Researcher: The target is an archaeal cobalt chelatase, possibly just one domain of it: MDPSVVVCSGCCCGRVDRGHPEVPIDHLNEAWEMYQLGEKVDLTISGCLGPCSMHNVSKLITNNKEIWIGELDRQEHYDAIVSWAIEISQSVYDVKIPEILKSQIFTPDSKYLA

The starting design is a 63-residue minibinder: NKKLSKAEKARKRELVRRMIFEMRAMRRIALKYKKASPEQKEKLKKFMRLAMKRAREILKELQ

Co-folded model of the target and the binder:
Amino acid sequence: MDPSVVVCSGCCCGRVDRGHPEVPIDHLNEAWEMYQLGEKVDLTISGCLGPCSMHNVSKLITNNKEIWIGELDRQEHYDAIVSWAIEISQSVYDVKIPEILKSQIFTPDSKYLA
Amino acid sequence: NKKLSKAEKARKRELVRRMIFEMRAMRRIALKYKKASPEQKEKLKKFMRLAMKRAREILKELQ
Repeated sequence: MDPSVVVCSGCCCGRVDRGHPEVPIDHLNEAWEMYQLGEKVDLTISGCLGPCSMHNVSKLITNNKEIWIGELDRQEHYDAIVSWAIEISQSVYDVKIPEILKSQIFTPDSKYLA
Repeated sequence: NKKLSKAEKARKRELVRRMIFEMRAMRRIALKYKKASPEQKEKLKKFMRLAMKRAREILKELQ
């Protein structure tokens, strides 16, 4: 129900040894502190989220939906997540998914859906 | 000065609130920048760039 961002940090996420970037956990924590997002939007740094073939994965959660984004291999992807959270925290009506993230949306196997 | 509708006034207040939020964030970033290490300065420049981008978008809607 409450808006949140869930960021994968385990399992198949952040595998530099496989050519994928580290998950920018420090950057995300700094953003949440700097913009005081935690009062309105939860940030969860989670272990494995399941869909390992998508590598760096996150979820954007609102009242009515859970949006899965994967192959987050550019810093601009995580910057867009922060911008989305800022707009949610400002009570912006009808917040839209940033354009750069739309191509990263995927549908996980039903076994990963809550 | 033309008279704005109730809905237009409400939207304008929302945009001003968002602008104030971004200006406060930019001020906080600038204060941290003064004493930041070179590595931290690069991170703060990125946060500033993002805040400025959002502020520019807000200004476009206010026009």

Where do they meet?

Modeller: Two binder helices lie against a largely helical surface, roughly target residues H27 to L37 and D79 to Y93. The structures and binding effects here are all calculated, and only experiments could confirm them.

Researcher: The first trial is F21R, in the binder's first helix. What happens?

Modeller: Predicted binding is reduced. F21 rests against target Y35, I86 and Q90, whereas the arginine variant has no reliable placement. A charged side chain probably suits this largely nonpolar patch poorly.

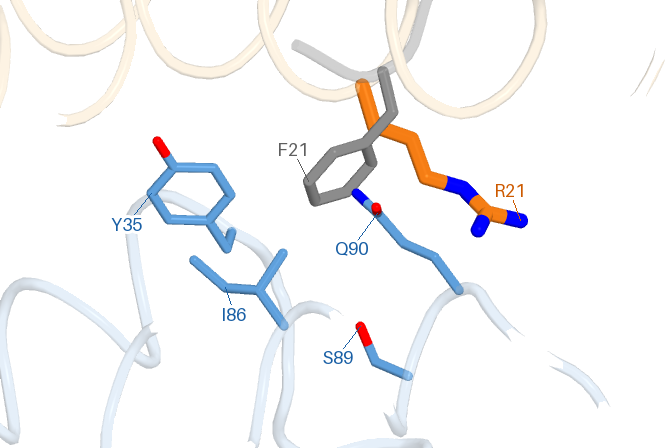
F21R near target Y35, I86 and Q90, with the old side chain gray, the new one orange and target residues blue. Throughout, dashed lines are the polar contacts of just the one model drawn; some don't hold up in repeat predictions, and the text doesn't count them.

Researcher: What about R28I, further along that helix?

Modeller: It reduces predicted binding. R28 donates a hydrogen bond to the backbone of target M34, which an isoleucine side chain cannot do. That loss may be why no clear binding arrangement emerges.

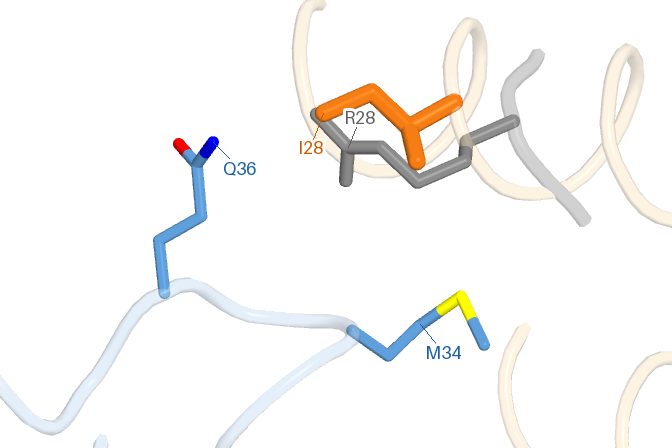
R28I beside target M34 and Q36.

Researcher: And A51V, in the second helix?

Modeller: Predicted binding is essentially unchanged. Alanine only grazes target Y35, while valine sits against it. However, binder K46 loses its salt bridge to target D79, and binder R54 its hydrogen bond to Y35, perhaps cancelling the gain. The starting design remains the running best.

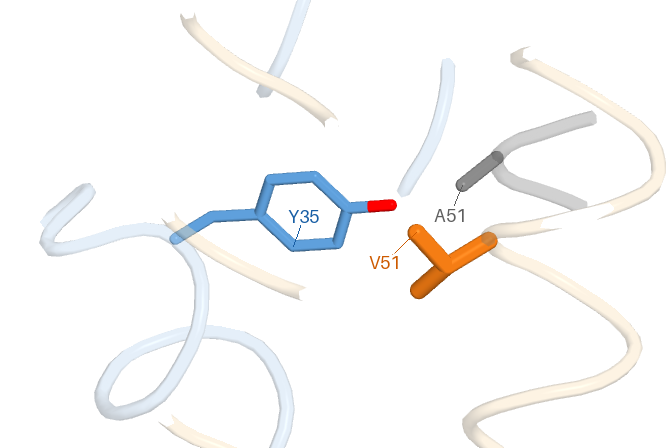
A51V beside target Y35.

Researcher: How does L44F fare?

Modeller: It leaves predicted binding about level. Phenylalanine leans on target M34, which leucine hardly reaches. Elsewhere, binder E14 gains a hydrogen bond to target S91, and binder R18 meets target E87. The extra contacts bring no clear benefit, and the mutation is not kept.

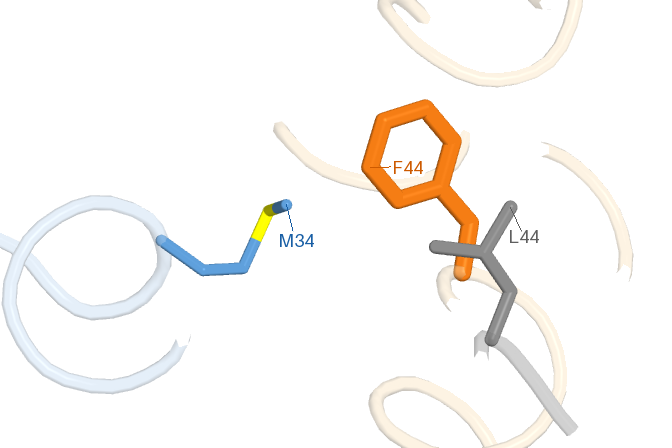
L44F beside target M34.

Researcher: What does K6A do, early in the first helix?

Modeller: Predicted binding holds steady. Neither lysine nor alanine makes lasting contact with the target, so there seems little to gain or lose. K6 stays.

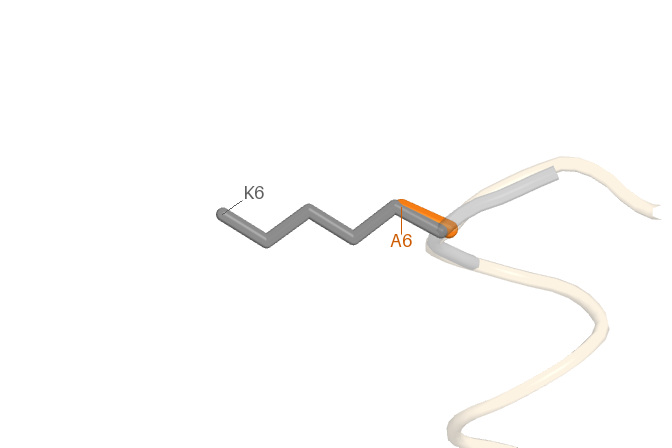
K6A, with the old binder laid onto the new pose and no target residue close enough to draw.

Researcher: And L15E, in the same helix?

Modeller: Predicted binding is reduced, and the variant's position is uncertain. L15 has no consistent target contact, so the contacts don't explain this result.

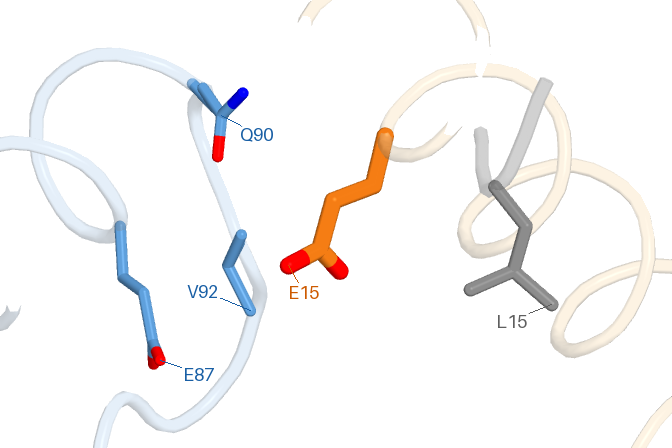
L15E laid onto the earlier design's pose, with target E87, Q90 and V92.

Researcher: What comes of R54Y, in the second helix?

Modeller: That mutation reduces predicted binding. R54 hydrogen-bonds to target Y35 and lies along both Y35 and I86. With tyrosine, the binder finds no dependable fit. A rigid, neutral ring may be a poor substitute for arginine's flexible reach and charged tip.

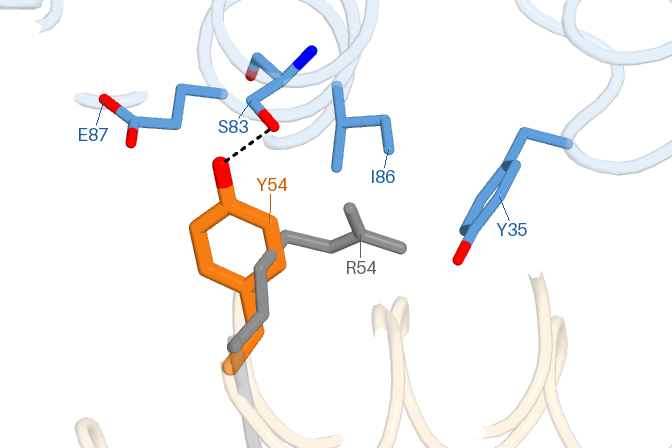
R54Y among target Y35, S83, I86 and E87.

Researcher: Back in the first helix, what about R18E?

Modeller: Predicted binding is reduced, with no convincing complex. R18 merely brushes target Q90, so lost contact explains little. Glutamate might instead be repelled by the target's nearby E87.

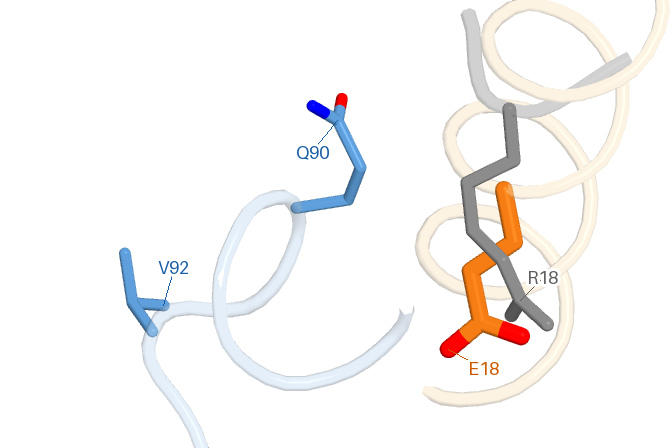
R18E near target Q90 and V92.

Researcher: How does R28F compare with the running best?

Modeller: Its predicted binding is reduced, and its placement is unclear. Like isoleucine, phenylalanine cannot supply the hydrogen bond to target M34's backbone. Together they suggest that nonpolar bulk cannot replace that bond.

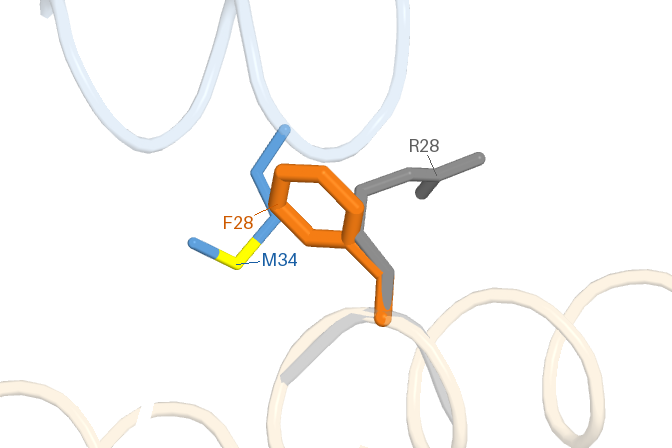
R28F laid onto the earlier design's pose, beside target M34.

Researcher: What happens with K32E and F47A together, one in each helix?

Modeller: The pair reduces predicted binding. K32 lies against target M34, while F47 covers target H27, E30, A31 and M34 and has a backbone hydrogen bond with Y35. The variant has no trustworthy pose. Either the charge reversal or the missing ring could matter, and this trial cannot separate them.

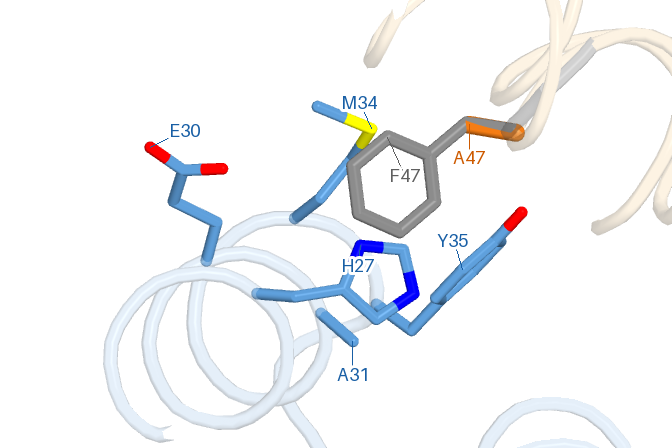
F47A, with the double variant laid onto the earlier design's pose, near target H27, E30, A31, M34 and Y35.

Researcher: And L50K, in the second helix?

Modeller: Predicted binding is reduced. L50 touches target D79, so lysine might seem a natural salt-bridge partner, yet the variant cannot be placed reliably. The position may need nonpolar packing more than a complementary charge. The running best is still the starting design.

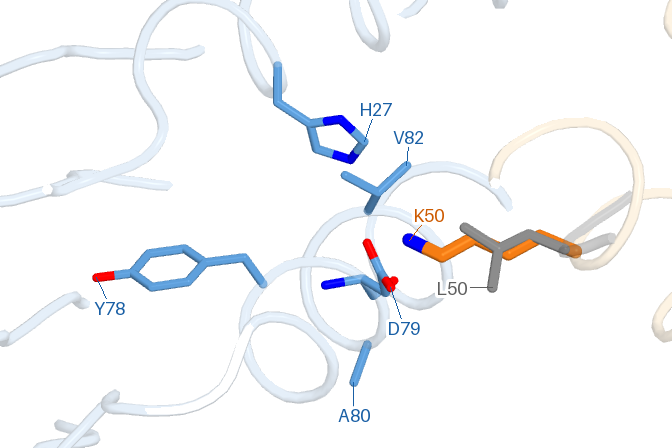
L50K laid onto the earlier design's pose, near target H27, D79 and V82.

Researcher: What about L50F?

Modeller: Predicted binding is improved, making this the running best. Phenylalanine keeps the contact with target D79 and also reaches Y35, V82 and I86, apparently filling a nonpolar patch between the target's helices. Binder E22 now meets Y35. Binder R54 trades its Y35 hydrogen bond for a salt bridge with target E87, and binder K46 loses its bridge to D79.

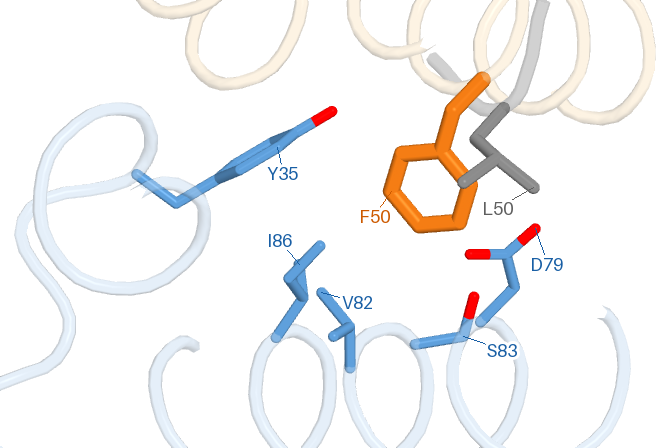
L50F among target Y35, D79, V82, S83 and I86.

Researcher: With F50 in place, what do K43Y and R54F do in that helix?

Modeller: Predicted binding is greatly reduced, and no credible arrangement remains. K43 only skims target D26, but R54 now hydrogen-bonds to target S83, rests on S83 and I86, and pairs with E87. Phenylalanine cannot make those polar interactions. That fits the R54Y result, though K43Y may contribute too.

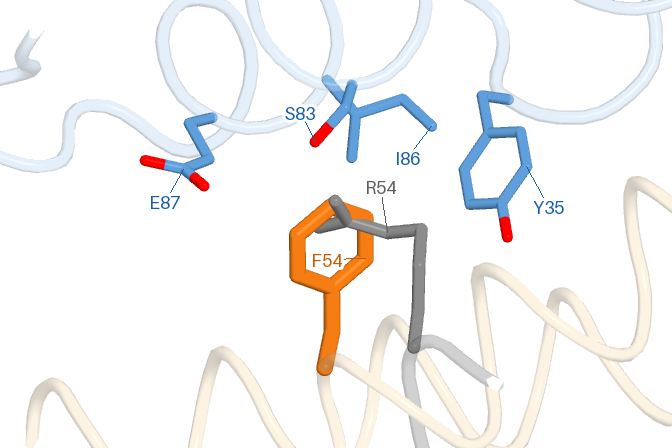
R54F from the double variant, among target Y35, S83, I86 and E87.

Researcher: And F21A, in the first helix?

Modeller: It reduces predicted binding. Where the ring presses on target Y35, I86 and Q90, alanine only just reaches Y35 and Q90. Binder R54 also loses its salt bridge to target E87. Taken with F21R, this suggests the position needs both size and nonpolar character.

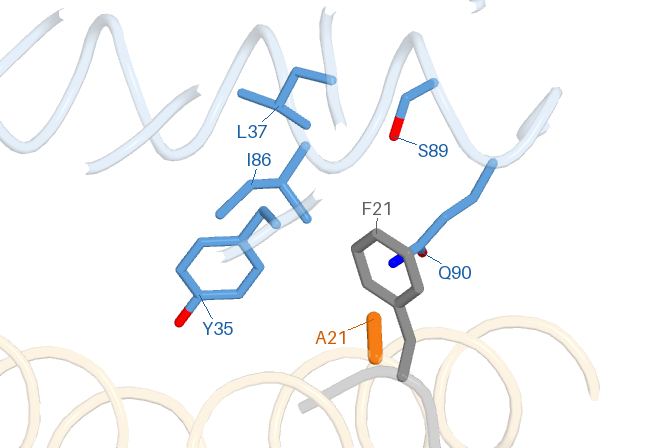
F21A near target Y35, L37, I86 and Q90.

Researcher: What does F47A do without K32E?

Modeller: Predicted binding is about the same, and F47 stays. Alanine gives up the ring's contacts with target H27, E30 and A31, and binder K32 leaves target M34. Possibly compensating, binder K43 forms a salt bridge with target D26, and binder F50 reaches H27. This casts suspicion on K32E in the earlier pair, but that design lacked F50, so the comparison is imperfect.

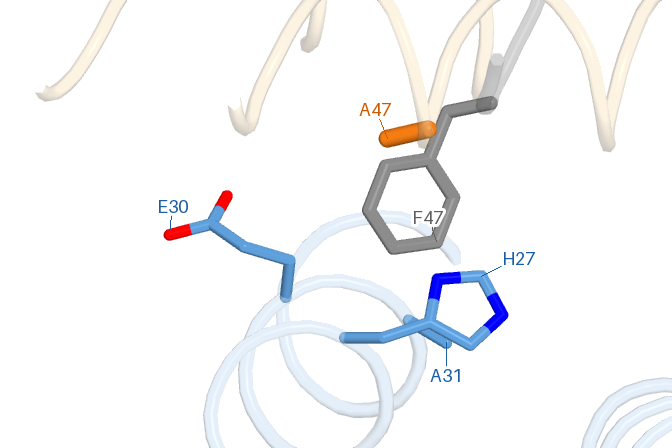
F47A beside target H27, E30 and A31.

Researcher: How about R18L?

Modeller: Predicted binding is greatly improved, and this becomes the running best. In the F50 design, R18 forms a salt bridge with target E87. Leucine gives that up and nestles against target Q90 and V92. Binder E14 also gains a hydrogen bond to target Y93's backbone, binder F21 reaches target L37, and binder K43 pairs with target E30. With the R18E result, this suggests nonpolar contact is worth more here than either charge, perhaps because exposed salt bridges compete with water.

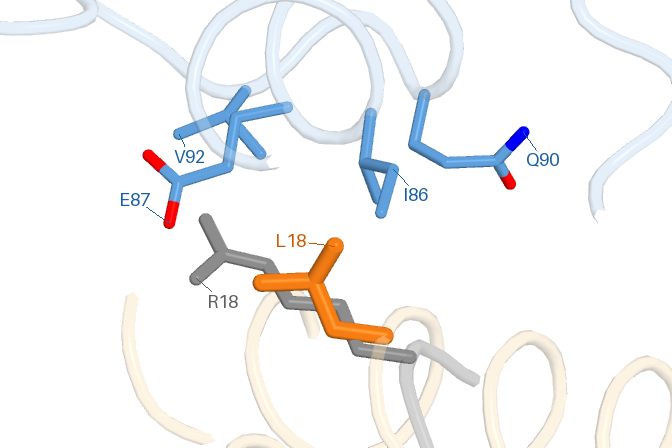
R18L near target I86, E87, Q90 and V92.

Researcher: On that design, what about K3N, in the opening loop, together with F47H?

Modeller: The pair improves predicted binding and becomes the running best. Position 3 has no stable target contact before or after. H47 keeps phenylalanine's contacts with target H27, E30 and A31 and adds a hydrogen bond to E30, although both it and binder L44 lose touch with target M34. A polar ring plausibly suits this partly charged surface, but neither mutation is tested alone, so the credit cannot be assigned.

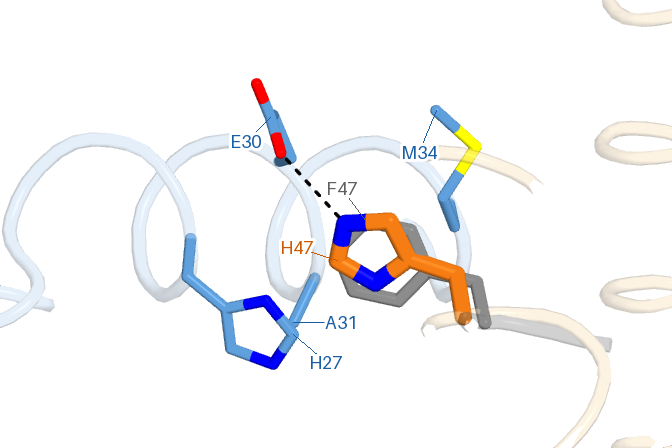
F47H beside target H27, E30, A31 and M34.

Researcher: Which design is best overall?

Modeller: The one carrying K3N, R18L, F47H and L50F: NKNLSKAEKARKRELVRLMIFEMRAMRRIALKYKKASPEQKEKLKKHMRFAMKRAREILKELQ

Its predicted binding is greatly improved over the start, and its interface is modelled with confidence.

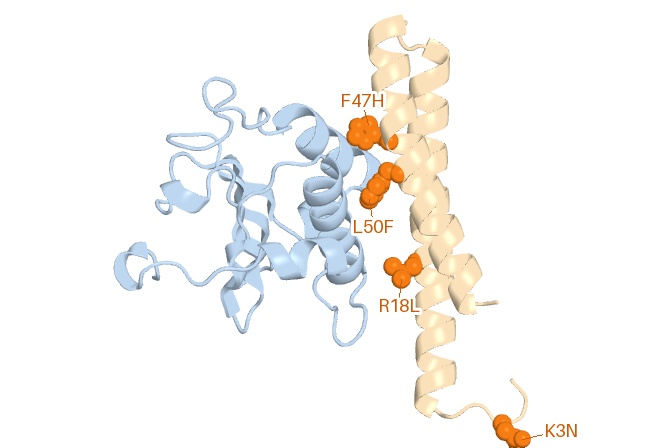
The whole final complex, with the target pale blue, the binder pale orange and side chains that differ from the start as orange spheres.

Researcher: So what does this target want from a binder?

Modeller: The predictions favor a nonpolar centre, with binder F21 and F50 both against target Y35 and I86, extended by binder L18 against target Q90 and V92.

Around that centre, they favor well-placed polar groups. Binder R28 hydrogen-bonds to target M34's backbone, and binder R54 to target S83. Binder E14 and R17 engage the target's backbone at Y93 and Q90, while binder K32 and K43 pair with target E33 and E30, though the individual value of these contacts is untested. Position 47 looks more tolerant, with histidine present in the best design.

The predictions argue against arginine or alanine at binder position 21, lysine at 50, glutamate at 15 or 18, nonpolar replacements for R28 and aromatic ones for R54. Extra bulk at 44 or 51 adds contact without a clear predicted gain.